Side-chain replacements in a nanobody designed against a Pseudoclavibacter DUF3107 protein

The target was a DUF3107 domain-containing protein from Pseudoclavibacter, and the sequence used may represent one domain of it.

Target sequence: MEVRIGIKHAPRELSFETDLTKDDFERIIEEAVEKDAAIVKLHDSKSRSYLVATASILYVELSGDQARRVGFIA

Starting nanobody (VHH) sequence: QVQLQESGGGLVQAGGSLRLSCAASGTTAPIANAGWYRQAPGKERELVAGISKSGSTDYADSVKSRFTISRDNAKNTVYLQMNSLKPEDTAVYYCAALILRRRLRSYWGQGTQVTVSS

The two are predicted to dock like this:
């Protein structure tokens, strides 16, 4: 599943593939936001880790989301 | 149904000001993090400004000192005050927000046109 994350201090979105289901991935972000965690740790399908400041996340788009309707096309 | 509604766009002379609003409707759940993006014809969408749940802000270099992002949690609304507008600011402006209801989801508004004439 493709993941795209908007970051408030970065001009480009963070993009990677995950082996998680949409629901499981969303839950990871949700828990971080609810608990005001400083950092959320994310993993891609190739075992790379990303440390993302929770406060920097502006949007999260997963495969099948409306991102391509609002002009996300490369 | 949860929706983001942008307002405040329009036609303005160079050097003028506009205030954009982005209000969450269909829910009482608060906006967590939010941001404004813009897309001019023939260009990729770009980040303009972002604001976190706690109120920390960031801006694109091209709009620093001229634009101010803010939020009113009582109205569940995010604002973009745009001062000293330039023709280069002409674009459709979109707001994006994370909203935690039962589950965290990201939302986009429909966009509002800002046109700055010289």
């Amino acid at each position: 599943m493709e993941v795209r994350i908007g970051i408030k201090h970065a001009p480009r979105e963070l993009s990677f593939e995950t082996d998680l289901t949409k629901d499981d991935f969303e839950r990871i972000i949700e828990e971080a936001v609810e608990k005001d965690a400083a950092i959320v740790k994310l993993h891609d399908s190739k075992s790379r880790s990303y440390l993302v400041a929770t406060a920097s996340i502006l949007y999260v788009e997963l495969s099948g989301d409306q991102a391509r309707r609002v002009g996300f096309i490369a | 149904q949860v929706q983001l509604q942008e307002s405040g766009g329009g036609l303005v002379q160079a050097g003028g000001s506009l205030r954009l609003s982005c209000a969450a409707s269909g829910t009482t759940a608060p906006i967590a993090n939010a941001g404004w993006y813009r897309q001019a014809p023939g260009k990729e969408r770009e980040l303009v400004a972002g604001i976190s749940k706690s109120g920390s802000t960031d801006y694109a270099d091209s709009v620093k000192s001229r634009f101010t992002i803010s939020r009113d949690n009582a109205k569940n609304t995010v604002y973009l005050q745009m001062n000293s507008l330039k023709p280069e600011d002409t674009a459709v402006y979109y707001c994006a927000a994370l909203i935690l209801r039962r589950r965290l989801r990201s939302y986009w508004g429909q966009g509002t046109q800002v046109t700055v004439s010289s």

Residues are numbered sequentially along each chain, without an antibody numbering scheme. The site on the target comprised a strand (Leu58 to Glu61), the short helix and loop residue preceding it (Thr54 to Ile57), a loop bearing Lys8 and His9, and a helical face carrying Glu26, Ile29, Glu30, Val33 and Glu34.

Nothing was measured in the laboratory: all structures were predicted, and each effect was judged by the model's score for the interface. Every design was made from, and compared with, the best one so far, called the parent. Replacements always refer to nanobody residues.

1. Ser106Ala removed a hydroxyl from CDR3, where the serine had packed against target Tyr59 and hydrogen-bonded to the backbone of target Val60. The modelled interface deteriorated sharply, and the starting design remained the parent. The complex could no longer be placed with confidence. Alanine has no side-chain hydrogen-bonding group, so the bond to the target strand was probably an important anchor.

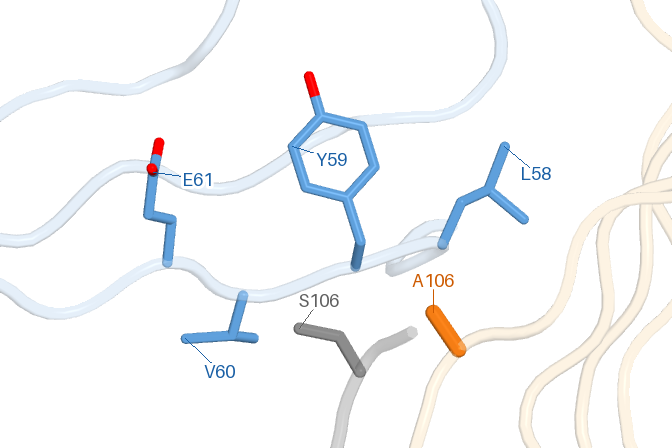
Ser106Ala beside target Leu58, Tyr59, Val60 and Glu61, with the old side chain in gray, the new one in orange and target residues in blue. Throughout, dashed lines are the polar contacts of just the one model drawn; the text counts only contacts that most of the models share.

2. In CDR2, Ser52Asn lengthened a small polar residue that had rested on target Ala55. This design was inferior by the score and was not kept. No reliable binding mode emerged, and the larger amide may have been hard to accommodate against the short target helix.

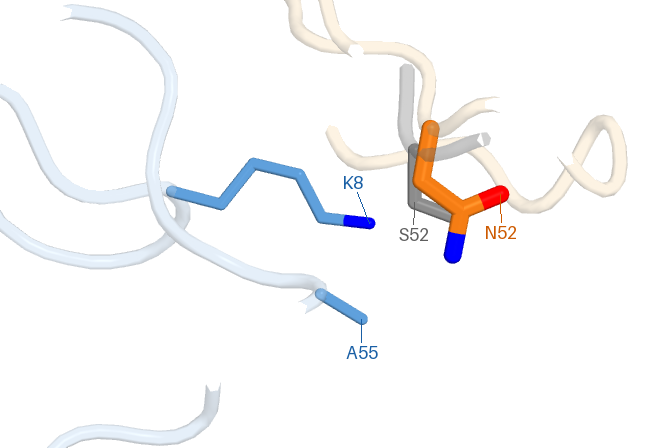
Ser52Asn with target Lys8 and Ala55.

3. Leu98Phe placed an aromatic ring in CDR3, where leucine had packed against target Ile57, Leu58 and Tyr59. The replacement was predicted to weaken binding greatly and was discarded. The model gave no dependable arrangement of the two chains. Both side chains are hydrophobic, so the larger, flatter shape of phenylalanine was the likely difficulty.

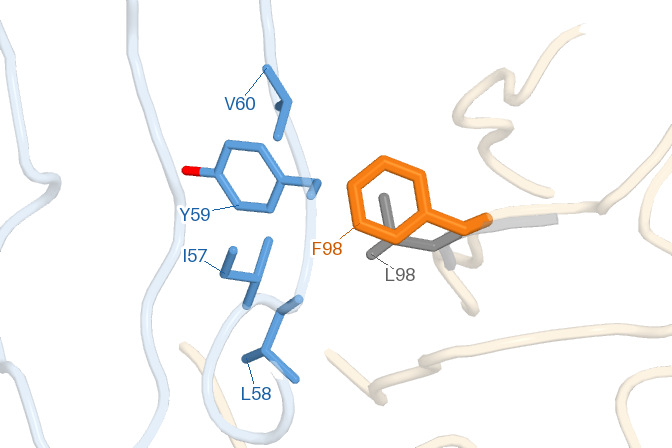
Leu98Phe with target Ile57, Leu58, Tyr59 and Val60.

4. Ala96Leu enlarged a residue at the base of CDR3 whose methyl group had lain against target Tyr59. Predicted affinity decreased, and the parent was retained. The docking became uncertain, perhaps because a site already filled by a methyl group had little room for leucine.

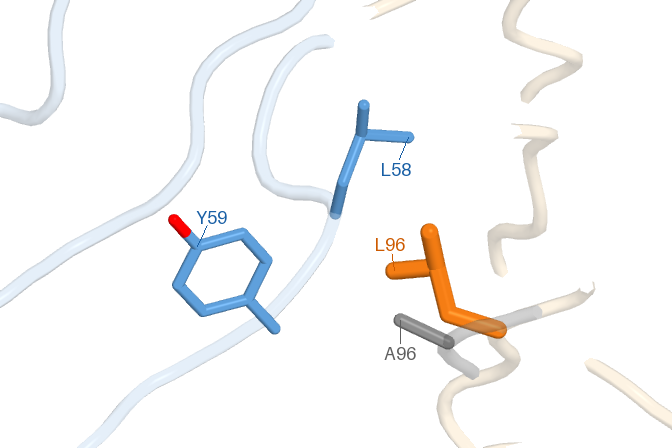
Ala96Leu with target Leu58 and Tyr59.

5. Arg101Asp reversed the charge of a CDR3 residue that had made no consistent contact with the target. The modelled interface improved, and this design became the parent. Asp101 also stayed clear of the target, but nanobody Leu104 gained a backbone hydrogen bond to target Glu30. The benefit may have come indirectly from the conformation of the loop, since direct charge pairing did not explain it.

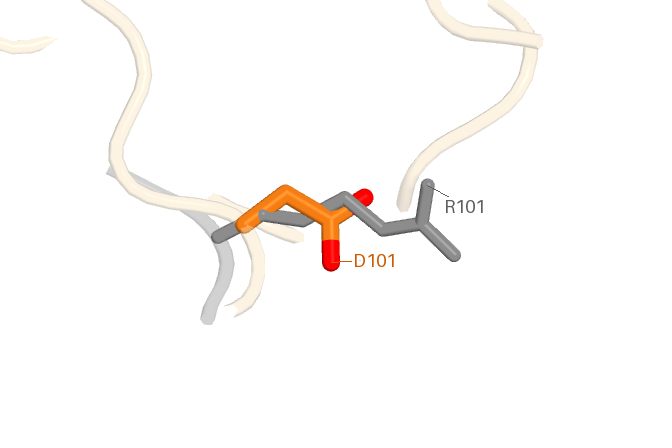
Arg101Asp, with no target residue near enough to be drawn.

6. Leu100Trp and Ser106Ile were introduced together in CDR3. The leucine had packed against target Glu30 and Glu34, while the serine had contacted target Tyr59 and the backbone of Val60. The pair was predicted to destabilize the complex severely and was dropped. No trustworthy placement was obtained. Isoleucine, like alanine in design 1, lacks the hydroxyl, which could suffice as an explanation, so the effect of tryptophan remained unknown.

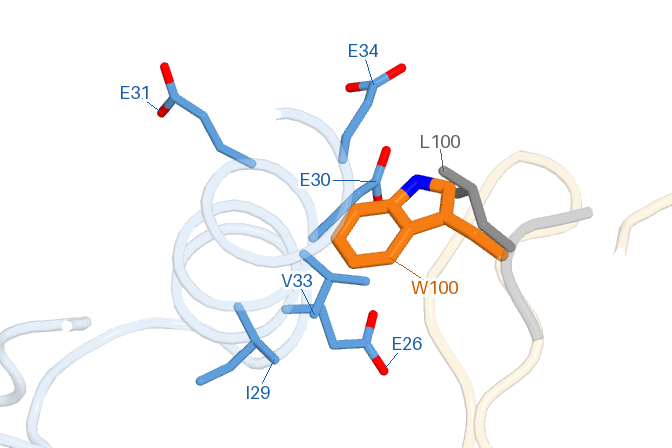
Leu100Trp, from the variant laid onto the earlier design's pose, with target Glu26, Ile29, Glu30, Glu31, Val33 and Glu34.

7. Ser52Ala was combined with Asp58Arg in CDR2. The serine had touched target Ala55, and the aspartate had packed against target Lys8 and His9 and formed a salt bridge with Lys8. By the score the design was far inferior, and the parent stood. Its binding mode was unresolved. Arginine would be expected to repel the lysine, although its contribution could not be separated from the loss of the serine hydroxyl.

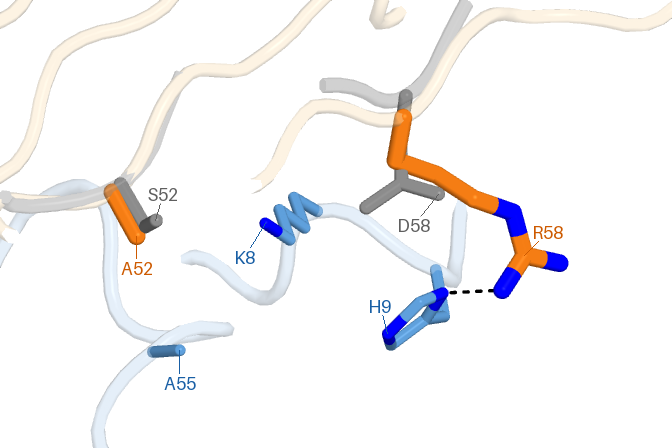
Asp58Arg and Ser52Ala with target Lys8, His9 and Ala55.

8. Ser52Pro and Leu100His altered the CDR2 contact with target Ala55 and the CDR3 contact with target Glu30 and Glu34, respectively. Predicted affinity decreased steeply, so neither was carried forward. The model did not settle on a complex. Proline may have distorted the CDR2 backbone, or the more polar histidine may have packed poorly on the helix, but neither replacement was tested alone.

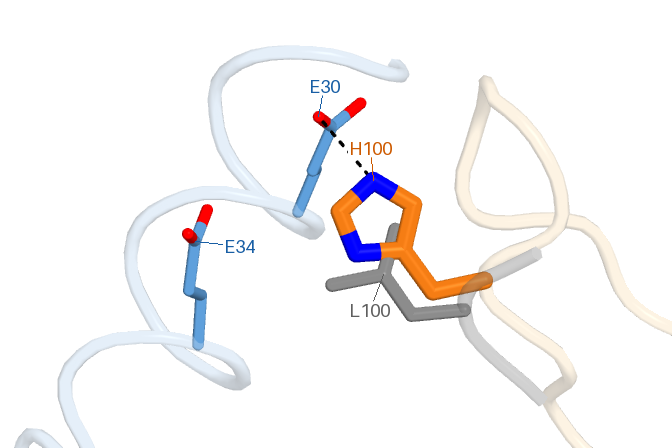
Leu100His with target Glu30 and Glu34.

9. Arg103Asn removed a CDR3 charge that, in the parent, formed salt bridges with target Asp23, Glu26 and Glu30 while lying near the like-charged target Arg27. The modelled interface deteriorated markedly, and arginine was kept. Asn103 only grazed target Glu30. Nanobody Leu104 lost its backbone hydrogen bond to Glu30 and its packing on target Val33, and nanobody Asp58 lost its salt bridge to target Lys8, although nanobody Ser56 gained a backbone hydrogen bond to that lysine. A long cationic side chain apparently helped hold CDR3 against the acidic helix.

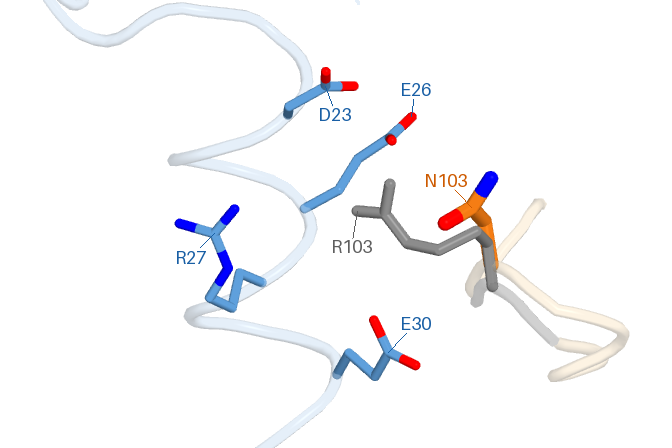
Arg103Asn with target Asp23, Glu26, Arg27 and Glu30.

10. Ala32Thr in CDR1 was paired with Ser54Gly in CDR2. The alanine had only brushed target Val33, and the serine had no persistent target contact. Together they were predicted to strengthen binding, and both joined Asp101 in the new parent. Thr32 remained in marginal contact with Val33, and Gly54 made no lasting contact. The contacts therefore did not explain the gain, and neither replacement could be credited separately.

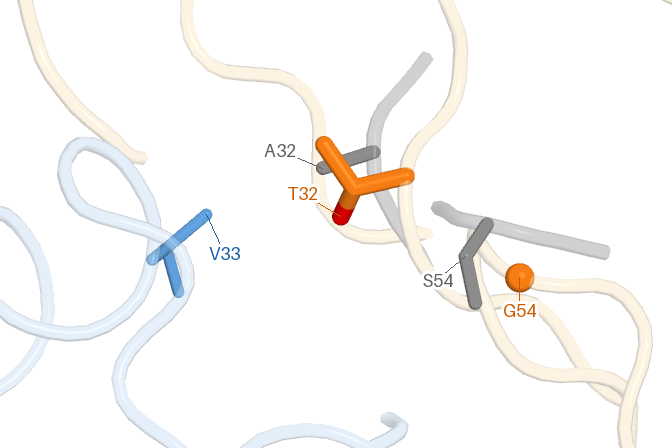
Ala32Thr and Ser54Gly with target Val33.

11. Ala97Val added a branched side chain near the base of CDR3, where alanine had made slight contact with target Leu58. The design was much inferior by the score and was set aside. Val97 touched Leu58 just as lightly, while nanobody Leu4 and Tyr107 began to pack on target Val70, near the C-terminus. These added contacts did not account for the loss, though the extra bulk may have disturbed the base of the loop.

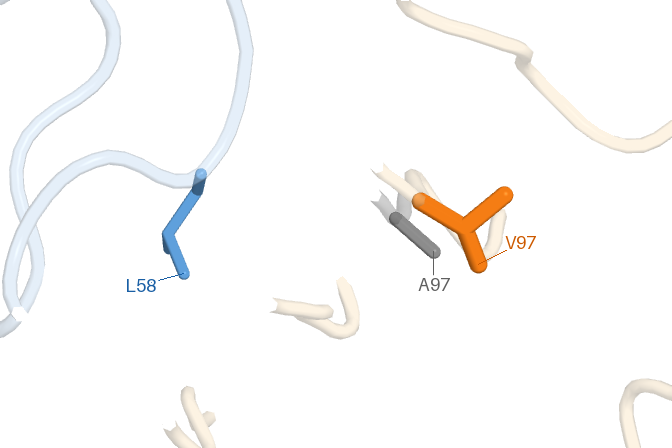
Ala97Val with target Leu58.

12. Ile51Leu moved the branch point of a CDR2 side chain that had been in glancing contact with target Lys8 and Leu58. A large decrease in predicted affinity followed, and the parent was unchanged. The complex was not confidently modelled. Position 51 usually faces the nanobody core, so the isomer may have altered the support beneath CDR2.

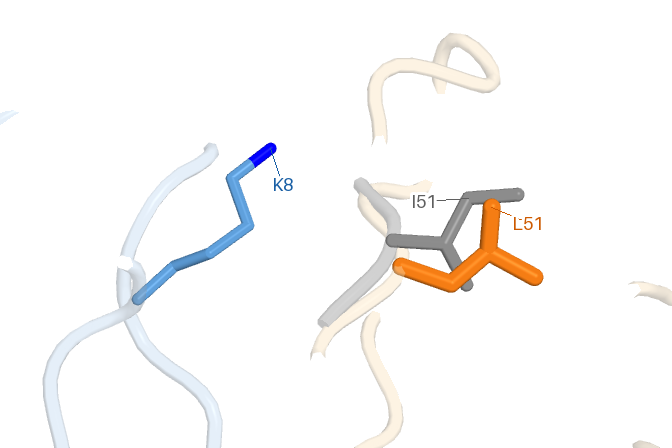
Ile51Leu with target Lys8.

13. Gly35Ala added a methyl group at the end of CDR1, where glycine had scarcely touched target Leu58. It was predicted to destabilize the complex strongly and was not adopted. No convincing docking remained. The absence of a side chain may have been what let the target strand approach this face of the nanobody.

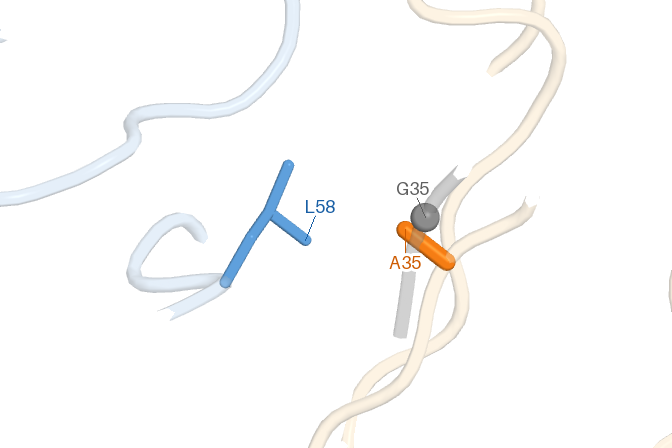
Gly35Ala with target Leu58.

14. At the neighbouring CDR1 position, Ala34Tyr replaced another small residue in faint contact with target Leu58. The modelled interface deteriorated greatly, leaving the parent in place. The position of the nanobody became uncertain. Tyrosine was plausibly too large, whether it crowded the interface or the interior of the nanobody.

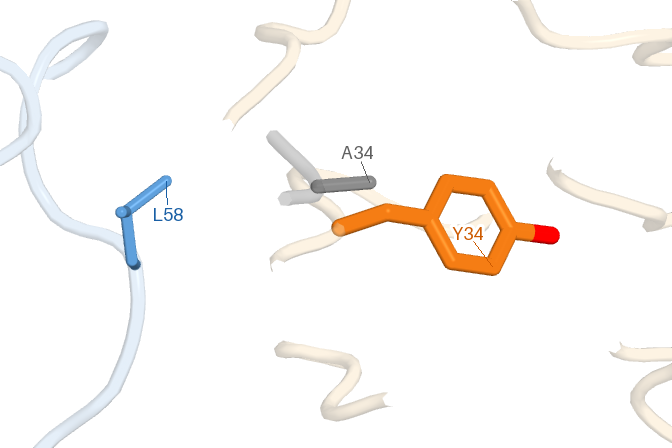
Ala34Tyr with target Leu58.

15. Ser52Tyr put an aromatic side chain at the CDR2 contact with target Ala55. Binding was predicted to weaken substantially, and serine was retained. The model found no secure placement. Tyrosine carries its hydroxyl much farther from the backbone, and the result, larger than the loss with asparagine, was consistent with limited space.

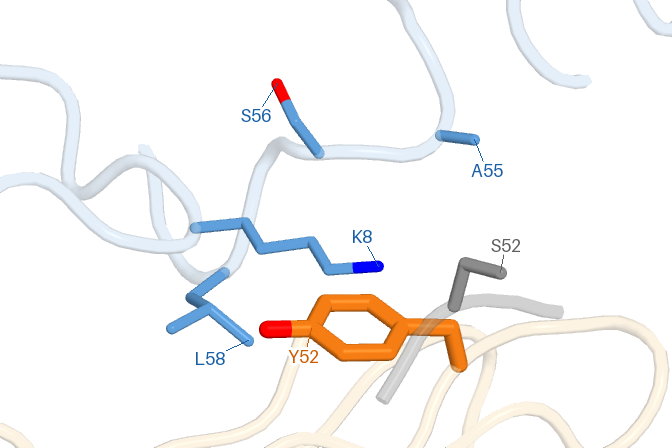
Ser52Tyr with target Lys8, Ala55, Ser56 and Leu58.

16. Asp58Glu lengthened by one methylene the CDR2 acid that packed on target Lys8 and His9 and formed a salt bridge with Lys8. This design was far inferior by the score and was rejected. Glu58 still packed on both residues, but it hydrogen-bonded to His9 and no longer made the salt bridge. Nanobody Arg103 gained packing on target Glu30. Negative charge alone was apparently insufficient, and the shorter reach of aspartate probably suited the lysine better.

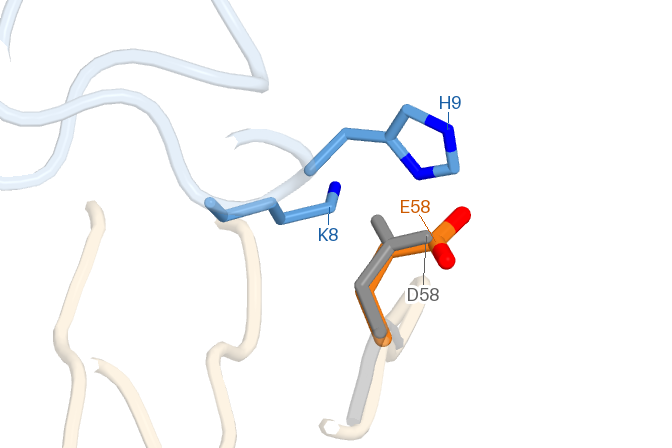
Asp58Glu with target Lys8 and His9.

17. Arg105Gly removed a CDR3 side chain that had formed a salt bridge with target Glu26. Predicted affinity increased greatly, and the design became the parent. Gly105 had no stable target contact. Nanobody Arg103 gained packing on target Glu30 but lost its own salt bridge to Glu26, nanobody Ser106 ceased to pack on target Tyr59, and nanobody Ser56 gained a backbone hydrogen bond to target Lys8. Glycine may have let the loop adopt a more favorable conformation, although these contact changes did not clearly explain so large a gain.

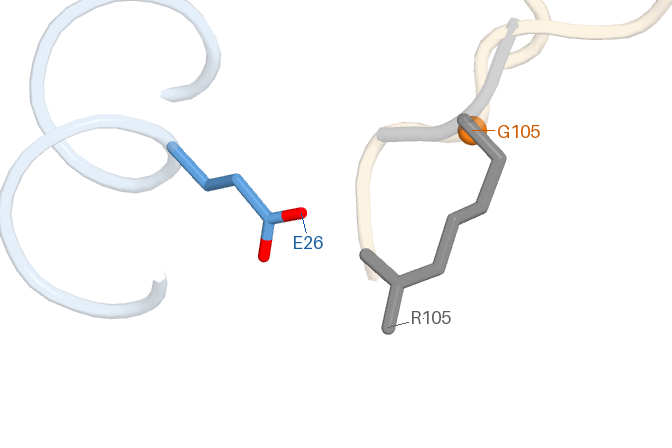
Arg105Gly with target Glu26.

18. Ser52Gly deleted the CDR2 side chain that packed on target Ala55. The replacement was predicted to destabilize the complex and was not kept. Gly52 barely reached target Lys8 and Ala55, and nanobody Ser56 lost its backbone hydrogen bond to Lys8, while nanobody Leu100 gained packing on target Val33. Taken with the asparagine and tyrosine results, this suggested that position 52 needed a side chain, but a small one.

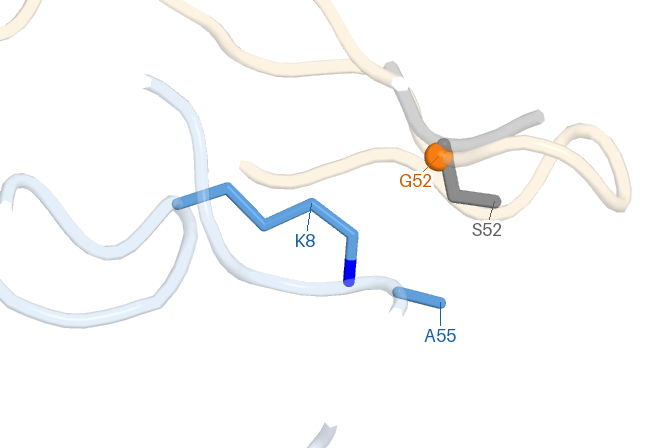
Ser52Gly with target Lys8 and Ala55.

The best design overall was design 17, which carried Ala32Thr, Ser54Gly, Arg101Asp and Arg105Gly. It was far superior to the starting nanobody by the score, and its interface was predicted with confidence. None of its four new residues made a substantial target contact.

Final nanobody sequence: QVQLQESGGGLVQAGGSLRLSCAASGTTAPITNAGWYRQAPGKERELVAGISKGGSTDYADSVKSRFTISRDNAKNTVYLQMNSLKPEDTAVYYCAALILDRRLGSYWGQGTQVTVSS

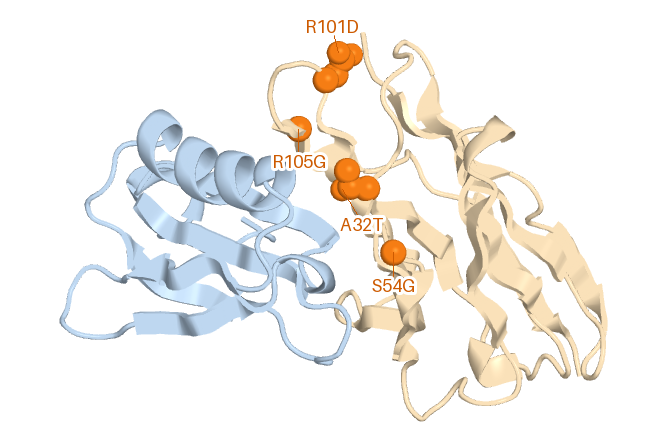
The whole final complex, with the target in pale blue, the nanobody in pale orange and the side chains that differ from the start as orange spheres.

Along the target strand, the predictions favored a close fit by nanobody Leu98 on target Ile57 and Leu58, and a small hydroxyl side chain at nanobody position 106 bonded to the backbone of target Val60. Several untested nanobody residues completed this surface: Asn33 bonded to the backbone of target Thr54 and Ile57, Tyr37 packed on target Leu58 and Tyr59, Trp108 contacted target Tyr59 and Glu61, and Arg45 paired with Glu61.

On the acidic target helix, the favored arrangement was a long cationic residue at nanobody position 103, paired with Glu30, and aliphatic packing from nanobody Leu100 and Leu104. More positive charge was not generally helpful, as aspartate at 101 and glycine at 105 were each preferred to arginine. In CDR2, the predictions favored serine at 52 against target Ala55 and the short acid Asp58 against target Lys8, which nanobody Ser56 also hydrogen-bonded.

The predictions disfavored added bulk at nanobody positions 34, 35, 52, 96, 97 and 98, loss of the Ser106 hydroxyl or the Arg103 charge, and even the conservative replacements Ile51Leu and Asp58Glu. They favored preserving these closely fitted residues and varying loop positions at the edge of the interface.